The target was a diamine N-acetyltransferase from Pseudomonadota, with this sequence: MPLAKKRSRTASSKAAAAAPAGKAAAARGQRIRPVEAEDLDQVIAIDTEITGIEKVDYWYELFHRYGLRSNQQRLFLVAEDEGVLQGYIIGEVRDWEFGSPPCGWVFGINVRPETREGGIGSKLLDAICVGFKRAGVTKVRTMLARDNGLIMSFFRSQGMMAAPFIALERDLD

The starting binder was an antibody Fv, made of a heavy-chain and a light-chain variable domain: VH: QVQLVQSGAEVKKPGASVKVSCKAFGYTFTKYVMHWVRQAPGQGLEWVGWIILEVGFAKYAQKFQGRVTMTRDTSISTAYMELSRLRSDDTAVYYCAREKTIGGPSALDVWGQGTMVTVSS VL: DIQMTQSPSSVSASVGDRVTIACRASQDVENDLNWYQQRPGKAPQLLIYAADNLESGVPSRFSGSGSGTDFTLTINSLQPEDFATYYCQQYEYSPWTFGGGTKLEIK

Predicted starting complex, target first:
């Protein structure tokens, strides 16, 4: 069987840490569910607040692929509280890339700054990991900016550790 | 029964616009993506674009960008495609087709009957 | 854009024959490939989805196979109603693209 199966993905991992200390918010009932079309305005708003860039076309194309065409290998989940989105997570199964056994790859995670102390990031990660387990993979991976200490602390608190890989890049003409 | 019914044939002059309608019956209109596909006489199928009916966001094939607009009226379960600055090579049958997603797989499972648009002087 | 190449562009066959139609994608589309049948003067109809799944109501003489870049539609024991044009279509990448069609004619 040739090892020719390759999925090209342009989105990189993005994650946000829990809100600053000092806010004692009451626990709220969040629902974790697949993304729906009506969520996209709020997804775009969350991303824009964090990145400063509004990417409408990008998010609707991502929704079509990972929301409408979701399956055991493509997952786009949201956390919502009575219609108000609190955060989202996106990932997919990656098969035999660079000879690596299949894994779950998280390439997007964001939580509203105002609600970070509610454990929403943890709930989103747990939910997508359930989906990856159903797909038959036993490992989840992600990538983050080196200088993002808050997101690093979040992922380490979830049991994620440095993988035996390094990221390399080169400019193209 | 699930059905898409399109507006009738149109004859237009070059430079005009045409707006084709596609009314849905027998299912929840807004839960689906609607596609538009055209077929010139004696030719194959050409994808024009899709619209997410719940929210109205549309994506078009590059060759139609700037000349096509897809819209809908959810109160009457009707999708529309408008093509402007018509040319003779826009002469084709225009189909609406529903995208059905089944836990990952997607297909155009219900098609309208087609609307012939003829562009001639 | 993903180019979808069908072969042959036309084929003549008799009732009862077995016919195969090939579809090649310019890039790996996994199993994200559909087949449609279009009878003269009619809209296309979905025949097979996700490479090898028969749509409800489609006769079992139709079957699909393949993955990656190479796909095949097979019709066993042709019937008079099978003389039509067949299109493959990929949905792995936007924009969705169709093959050029294969016209199946009665000999």
């Amino acid at each position: 069987m040739p090892l020719a199966k390759k999925r090209s993905r342009t989105a990189s991992s993005k994650a946000a840490a829990a809100a600053p200390a000092g806010k004692a918010a009451a626990a709220r009932g969040q629902r974790i569910r697949p993304v729906e079309a009506e969520d996209l305005d709020q997804v775009i708003a969350i991303d824009t607040e964090i990145t400063g860039i509004e990417k409408v076309d990008y998010w609707y194309e991502l929704f079509h692929r990972y929301g409408l065409r979701s399956n055991q290998q493509r997952l786009f989940l949201v956390a919502e509280d009575e219609g108000v989105l609190q955060g989202y997570i996106i990932g997919e199964v990656r098969d035999w890339e660079f000879g690596s056994p299949p894994c779950g790859w998280v390439f997007g995670i964001n939580v509203r700054p105002e609600t970070r102390e509610g454990g929403i990031g943890s709930k989103l990660l747990d939910a997508i990991c359930v989906g990856f387990k159903r797909a038959g993979v036993t490992k989840v991976r992600t990538m983050l900016a080196r200088d993002n200490g808050l997101i690093m602390s979040f992922f380490r608190s979830q049991g994620m550790m440095a993988a035996p890989f390094i990221a390399l890049e080169r400019d193209l003409d | 029964q699930v059905q898409l019914v399109q507006s009738g044939a149109e004859v237009k002059k070059p430079g005009a616009s045409v707006k084709v309608s596609c009314k849905a019956f027998g299912y929840t209109f807004t839960k689906y993506v609607m596609h538009w596909v055209r077929q010139a006489p004696g030719q194959g199928l050409e994808w024009v674009g899709w619209i997410i009916l719940e929210v109205g966001f549309a994506k078009y094939a590059q060759k139609f960008q700037g000349r096509v607009t897809m819209t809908r009226d959810t109160s009457i379960s009707t999708a529309y495609m408008e093509l402007s600055r018509l040319r003779s090579d826009d002469t084709a049958v225009y189909y609406c087709a529903r995208e059905k997603t089944i836990g990952g797989p997607s297909a155009l499972d219900v098609w309208g009957q087609g609307t012939m648009v003829t562009v001639s002087s | 854009d993903i180019q979808m190449t069908q072969s042959p562009s036309s084929v003549s066959a008799s009732v009862g024959d077995r016919v195969t139609i090939a579809c090649r994608a310019s890039q790996d589309v996994e199993n994200d490939l559909n087949w449609y049948q279009q009878r003269p003067g009619k809209a296309p109809q979905l025949l097979i989805y996700a490479a090898d799944n028969l749509e409800s109501g489609v006769p079992s003489r139709f079957s699909g196979s393949g993955s990656g870049t190479d796909f095949t539609l097979t019709i066993n024991s042709l019937q008079p109603e099978d003389f039509a044009t067949y299109y493959c279509q990929q949905y792995e990448y936007s924009p969705w693209t169709f093959g050029g069609g294969t016209k199946l004619e009665i000999k």

The site centred on a largely helical stretch of the target from V56 to R69. Acidic D57 and E61 lay toward one end, the rings of Y60, F63 and H64 in the middle, and basic R65 and R69 toward the other. The heavy chain covered much of this surface and reached target A37 and E38, while the light chain mostly faced arginines, including target R7 and R74. Residues are numbered sequentially along each chain, not by an antibody scheme.

Every structure and every effect on binding described here was computed by prediction, and none was measured. Each trial modified the parent sequence, meaning the best design up to that point.

Trial 1 combined heavy-chain V33N+T101V with light-chain E30Q, and left the predicted hold on the target far looser than that of the parent sequence. In the parent, heavy-chain V33 had grazed target H64 and L68, heavy-chain T101 had rested against L68, and light-chain E30 had formed a salt bridge with target R7. Glutamine lacks the charge for that bridge, but the variant could not be placed reliably on the target, and no single substitution could be blamed. The starting design was retained.

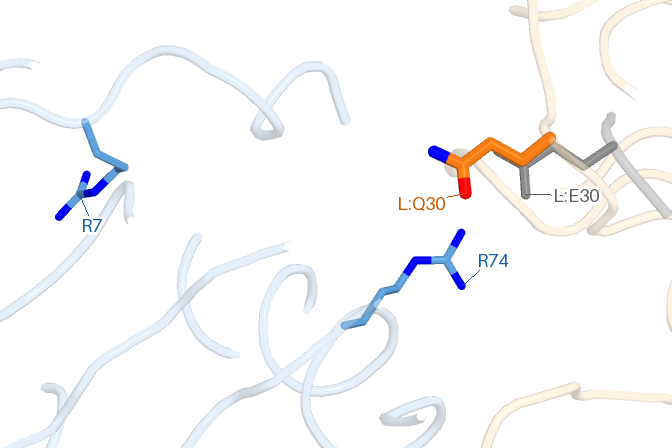
Light-chain E30Q with target R7 and R74, showing the old side chain in gray, the new one in orange and the target residues in blue. Throughout, dashed lines are the polar contacts of just the one model drawn; a bond that most other predictions lack is treated as absent in the text.

Trial 2, heavy-chain V33W+F57Y+G104A, was predicted to make the binder far inferior to the parent sequence. Heavy-chain F57 had lain across target V56, D57 and Y60, and the backbone of G104 had hydrogen-bonded to that of target S70. All three substitutions added bulk, so crowding was a plausible cause, though no dependable model of the complex emerged to confirm it. The set was dropped.

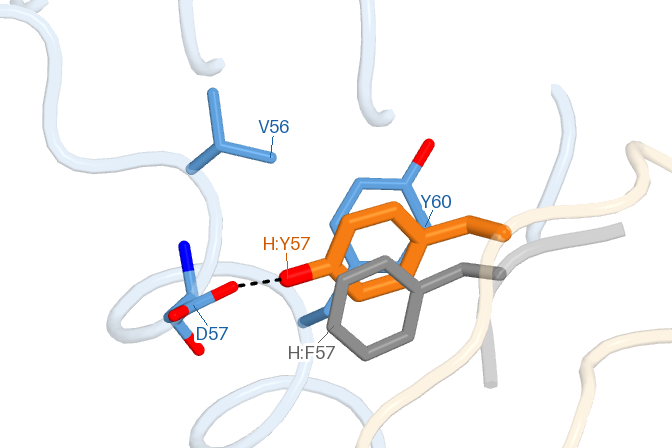
Heavy-chain F57Y with target V56, D57 and Y60.

In trial 3, heavy-chain W50Q with light-chain E30Q+E92V severely compromised the predicted affinity. Heavy-chain W50 had pressed its ring against target H64. Light-chain E30 had paired with target R7, and E92 with target R65 and R74. The variant thus gave up a broad aromatic surface along with negative charges facing a basic patch. Either loss might have mattered, but its binding position was uncertain, and the parent stood.

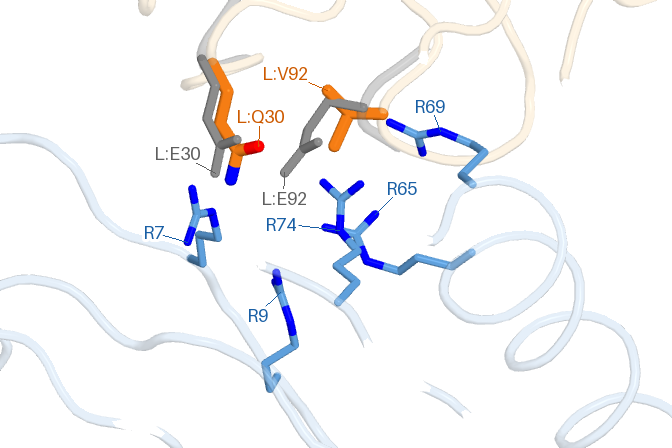
Light-chain E92V+E30Q, laid onto the earlier design's pose, with target R7, R9, R65, R69 and R74.

Trial 4, heavy-chain E54K, tightened the modelled hold on the target. This residue, in the second heavy-chain binding loop (CDR-H2), sat against target A37 and E38, where glutamate put one negative charge close to another. Lysine kept the contact with both residues and formed a salt bridge with E38. Exchanging repulsion for attraction was the likely source of the gain, and this variant became the parent sequence.

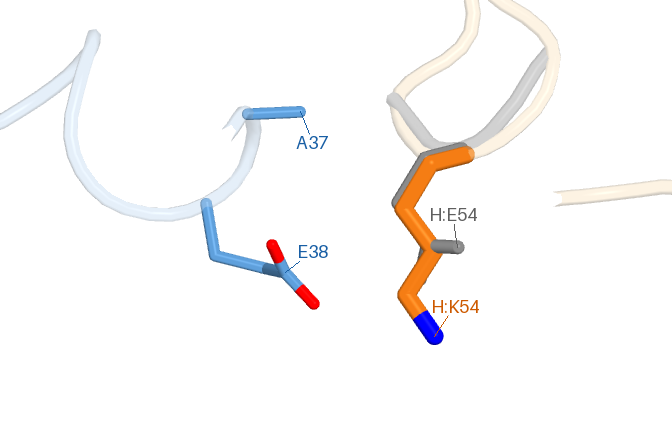
Heavy-chain E54K with target A37 and E38, the old binder laid onto the new pose.

Trial 5 joined heavy-chain F57Y+G104S to light-chain E30W and gave a binder predicted to be inferior to the parent sequence. Heavy-chain Y57 gained a hydrogen bond to target D57 but lost touch with V56. The backbone of heavy-chain G104 had been hydrogen-bonded to target R69 and R74 in this parent, whereas S104 only brushed L68 and R69. Light-chain position 30 traded target K5 for R9. The binder also shifted, separating heavy-chain T101 from target L68 and breaking the salt bridge between light-chain D32 and target R69. These losses may have outweighed the new bond, and the variant was discarded.

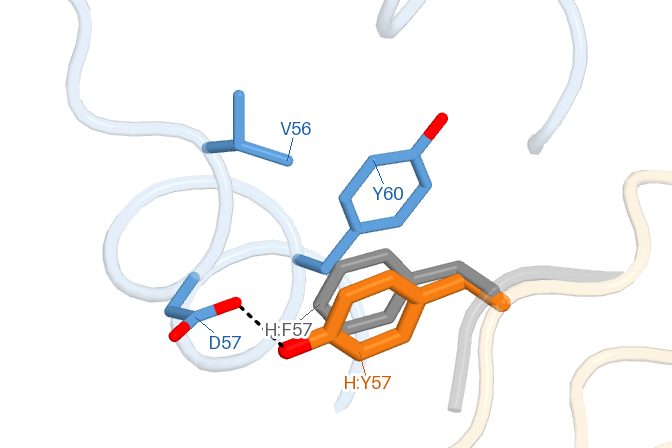
Heavy-chain F57Y beside target V56, D57 and Y60.

In trial 6, heavy-chain G104V with light-chain E30L+Y91T lowered the computed affinity. Heavy-chain V104 lacked the glycine's backbone hydrogen bonds and only skimmed target R69 and S70. Light-chain Y91 had leaned on R69, which the shorter threonine hardly reached, and L30 met target R7 in place of K5. As the binder moved, heavy-chain V33 settled against target H64 and T101 left target L68. Glycine allows backbone shapes that other residues resist, which may have mattered here, although its effect was not isolated. None of the substitutions was kept.

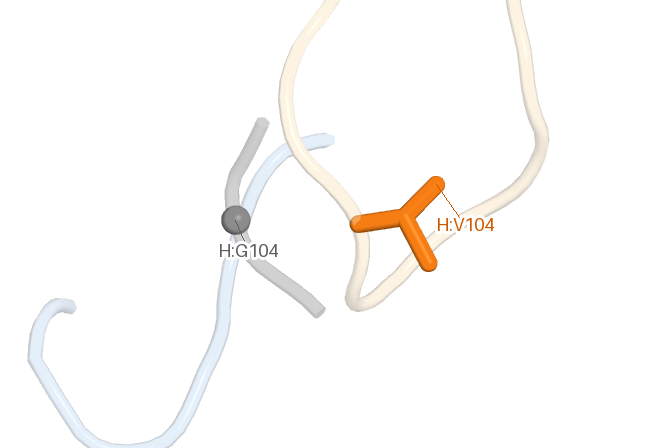
Heavy-chain G104V, the old binder laid onto the new pose, with no target residue close enough to be drawn.

Trial 7, light-chain D32F, loosened the predicted hold. The aspartate, in CDR-L1, had formed a salt bridge with target R69. Phenylalanine lay against target R74 instead, with the binder repositioned. An aromatic ring can stack on an arginine, but here that seemed a poor substitute for a charge pair, and D32 stayed.

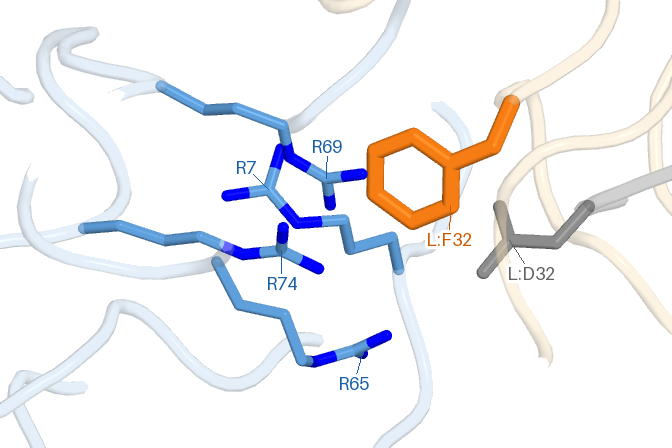
Light-chain D32F with target R7, R65, R69 and R74.

Trial 8, heavy-chain K54Y, produced a binder expected to be far inferior to the parent sequence. Tyrosine still touched target A37 and E38 but could not form the lysine's salt bridge. In the shifted complex, heavy-chain K31 paired with E38 and V33 met target H64 and L68, while heavy-chain V55 lost A37 and T101 lost L68. The new contacts apparently did not compensate, suggesting that a flexible, positive side chain suited this spot much better than a bulky neutral ring. K54 was retained.

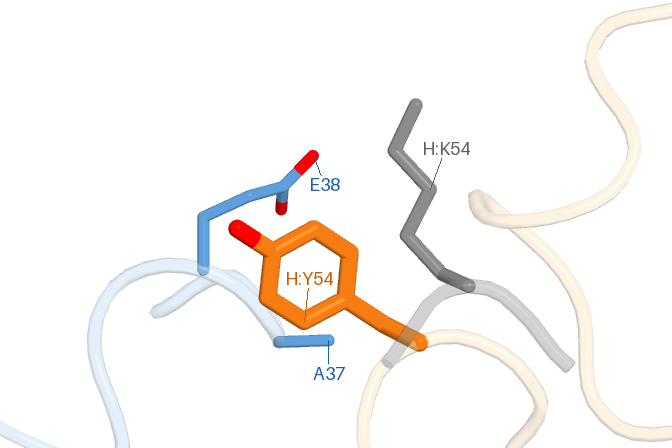
Heavy-chain K54Y with target A37 and E38.

In trial 9, heavy-chain V55I reduced the predicted affinity. Valine at this CDR-H2 position had contacted target A37. Isoleucine, larger by one carbon, kept that contact and also reached target Y60, while the binder shifted. The contacts alone did not explain the decline, and the parent kept its valine.

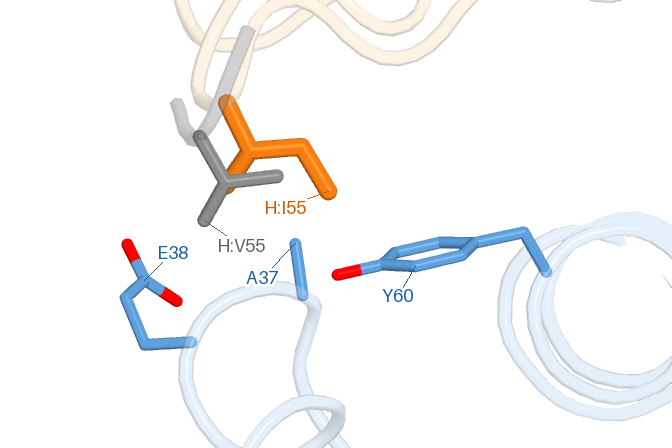
Heavy-chain V55I with target A37, E38 and Y60.

Trial 10, heavy-chain E99T, left the modelled hold far looser. E99, in CDR-H3, had both lain against target H64 and hydrogen-bonded to it. Threonine is shorter and uncharged, and probably could not reach the histidine in the same way. This substitution alone left the complex without a trustworthy predicted arrangement, which pointed to E99 as an anchor. It remained in place.

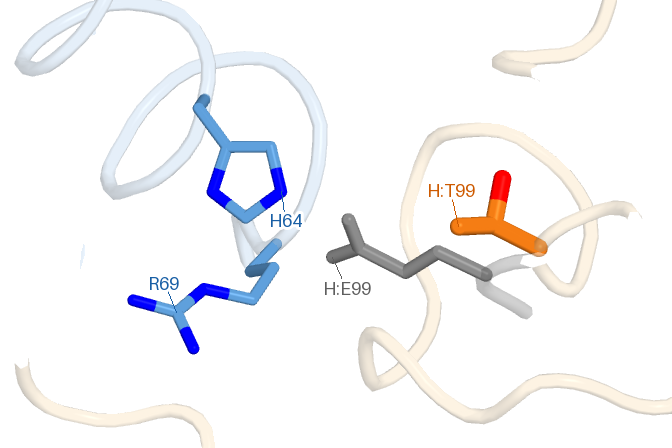
Heavy-chain E99T with target H64 and R69.

Trial 11 combined heavy-chain I52V+S106D with light-chain N31G, and predicted binding fell far below that of the parent sequence. Heavy-chain I52 had nestled against target F63 and S106 against target R69, while light-chain N31 had no consistent partner. Aspartate near an arginine might look attractive, but the set also trimmed a hydrophobic contact and introduced a flexible glycine. With no reliable placement of the variant, these effects could not be separated. The parent was unchanged.

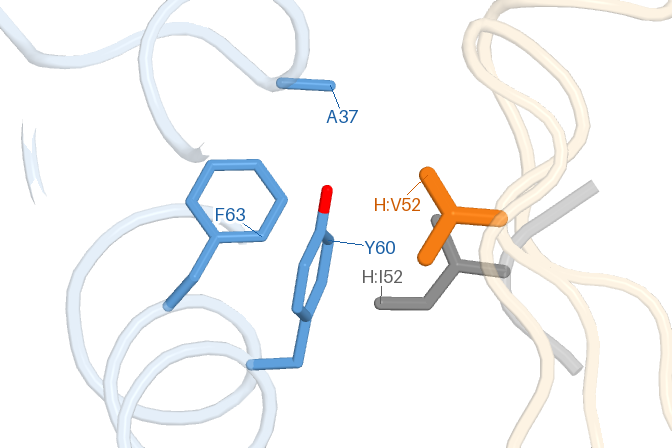
Heavy-chain I52V with target A37, Y60 and F63.

Trial 12, heavy-chain T101Y, left the predicted hold about as it was. Threonine at this CDR-H3 position had touched target L68 and R69 and hydrogen-bonded to the backbone of L68. Tyrosine lost the bond but stayed against both residues as the binder adjusted. Its larger surface may have made up the difference. With no clear gain, T101 was kept.

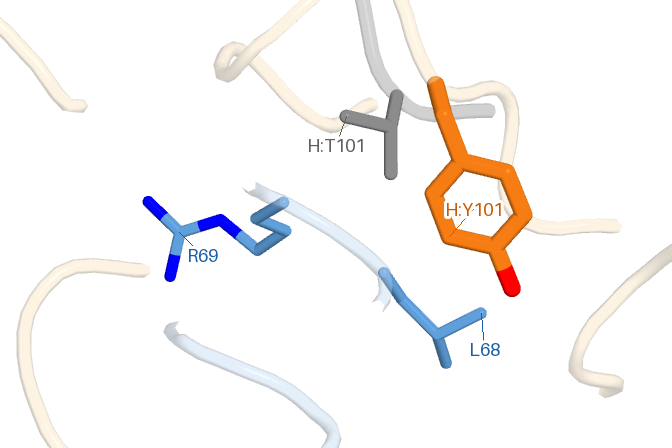
Heavy-chain T101Y with target L68 and R69.

In trial 13, light-chain E92L compromised the computed affinity. This CDR-L3 glutamate had held target R65 through a backbone hydrogen bond and a side-chain salt bridge. Leucine preserved the hydrogen bond but had no charge to offer, making the missing bridge the likeliest explanation. E92 stayed.

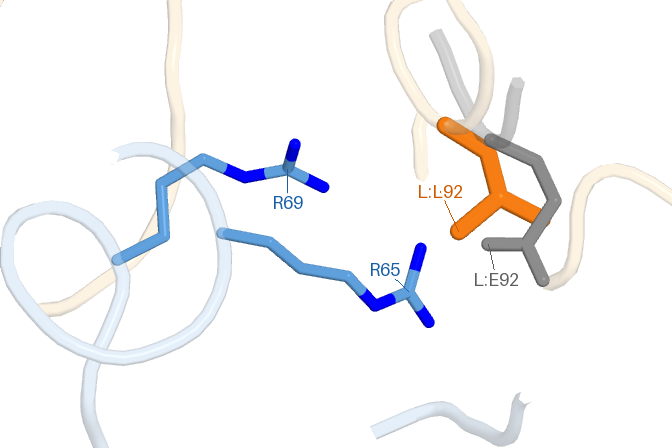
Light-chain E92L with target R65 and R69.

Trial 14, light-chain N31D, made the predicted hold tighter. Neither asparagine nor aspartate at this CDR-L1 position had a persistent contact with the target. The two are nearly the same size, so the substitution mainly added negative charge near the target's basic N-terminal segment, but the contacts did not reveal why it helped. The variant became the parent sequence, now carrying heavy-chain E54K and light-chain N31D.

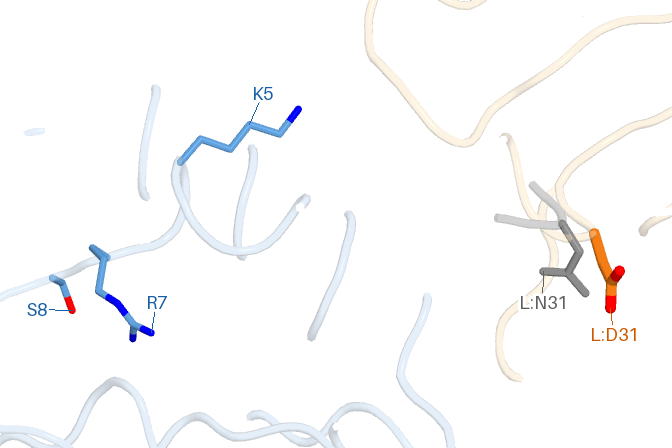
Light-chain N31D with target K5, R7 and S8.

Trial 15 brought together heavy-chain F57Y+P105A and light-chain S94Y, giving a binder predicted to be superior to the parent sequence. Heavy-chain Y57 preserved the ring's contacts with target V56, D57 and Y60 and added a hydrogen bond to D57, as a tyrosine hydroxyl is well suited to do. Heavy-chain P105 and light-chain S94 had lacked steady partners; now A105 lightly touched target R69, and Y94 grazed target E61 and H64. Heavy-chain T101 regained a hydrogen bond to the backbone of target L68 while losing contact with R69. The credit belonged to the set as a whole, and all three substitutions were carried forward.

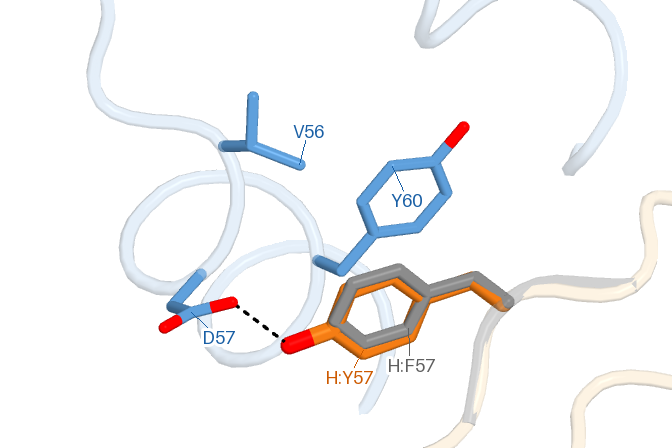
Heavy-chain F57Y with target V56, D57 and Y60, the old binder laid onto the new pose.

In trial 16, heavy-chain Y57W with light-chain E30W+D31W weakened the modelled affinity. Heavy-chain W57 still lay against target D57 and Y60 but lost V56 and the hydrogen bond to D57. Light-chain position 30 moved from target K6 to R7 and R9, and position 31 from R9, which it touched in this parent, to K14. Light-chain E92 picked up a backbone hydrogen bond to target R65. A poorer fit at heavy-chain 57 or the added light-chain bulk could have been responsible, and the set was rejected.

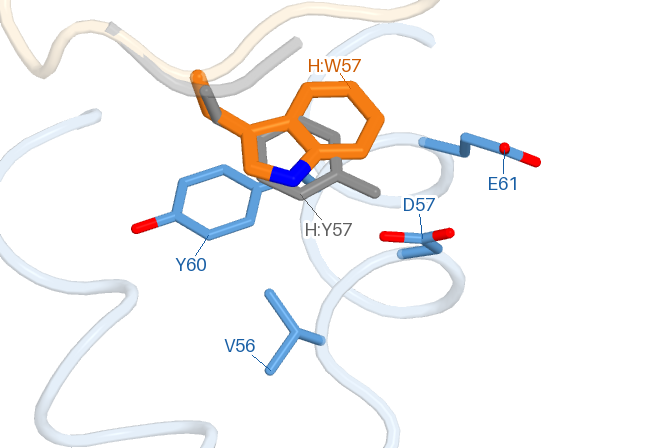
Heavy-chain Y57W with target V56, D57, Y60 and E61.

Trial 17, light-chain D31L, left the predicted hold essentially unchanged. Aspartate had rested against target R9, whereas leucine found no lasting partner. Neither that contact nor the negative charge therefore seemed essential in this background. The parent sequence kept D31.

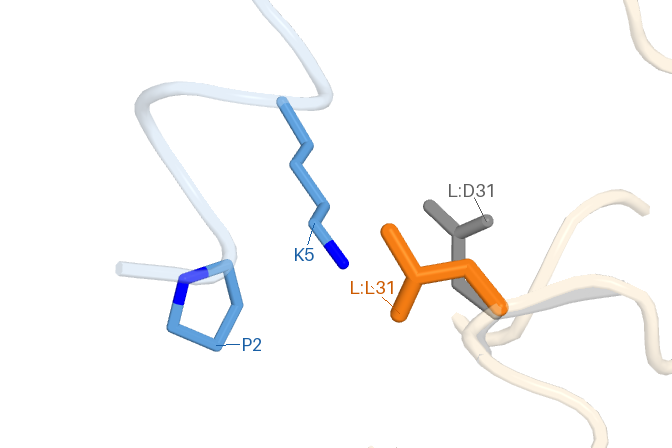
Light-chain D31L with target P2 and K5, the old binder laid onto the new pose.

The best design overall came from trial 15 and carried heavy-chain E54K+F57Y+P105A and light-chain N31D+S94Y. It was predicted to bind far better than the starting design, and its interface was modelled with confidence.

Its sequence was: VH: QVQLVQSGAEVKKPGASVKVSCKAFGYTFTKYVMHWVRQAPGQGLEWVGWIILKVGYAKYAQKFQGRVTMTRDTSISTAYMELSRLRSDDTAVYYCAREKTIGGASALDVWGQGTMVTVSS VL: DIQMTQSPSSVSASVGDRVTIACRASQDVEDDLNWYQQRPGKAPQLLIYAADNLESGVPSRFSGSGSGTDFTLTINSLQPEDFATYYCQQYEYYPWTFGGGTKLEIK

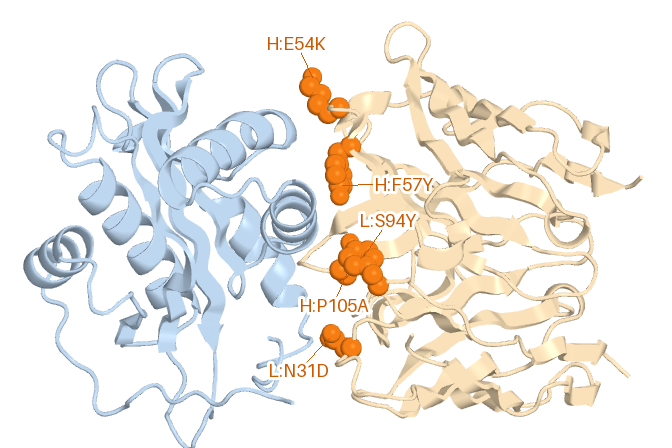
The whole final complex, with the target in pale blue, the binder in pale orange and the side chains that differ from the start as orange spheres.

For this target, the predictions favored a binder that gripped the middle of the helix and matched the charges on either side. Target H64 was held by heavy-chain E99, heavy-chain W50 and light-chain W96, with the clearest evidence for the long, hydrogen-bonding glutamate. Heavy-chain I52 supplied a hydrophobic partner for target F63. On the acidic side, heavy-chain K59 paired with target E61, and lysine was preferred at heavy-chain 54 beside target E38, although that salt bridge did not persist in the final model. Valine was favored at heavy-chain 55, and tyrosine at 57 belonged to the best combination without ever being tested alone. On the basic side, the predictions favored acidic light-chain D32 and E92 opposite target R69 and R65, with aromatic light-chain Y91 also against R69.

Heavy-chain 101 tolerated tyrosine and light-chain 31 tolerated leucine, so both appeared to offer some freedom. The predictions argued against shortening heavy-chain E99 to threonine, putting an acid or a bulky ring at heavy-chain 54, enlarging heavy-chain V55, or exchanging light-chain D32 or E92 for hydrophobic residues. More tentatively, they favored keeping glycine at heavy-chain 104, since every variant that replaced it was predicted to bind worse, though always in company with other substitutions.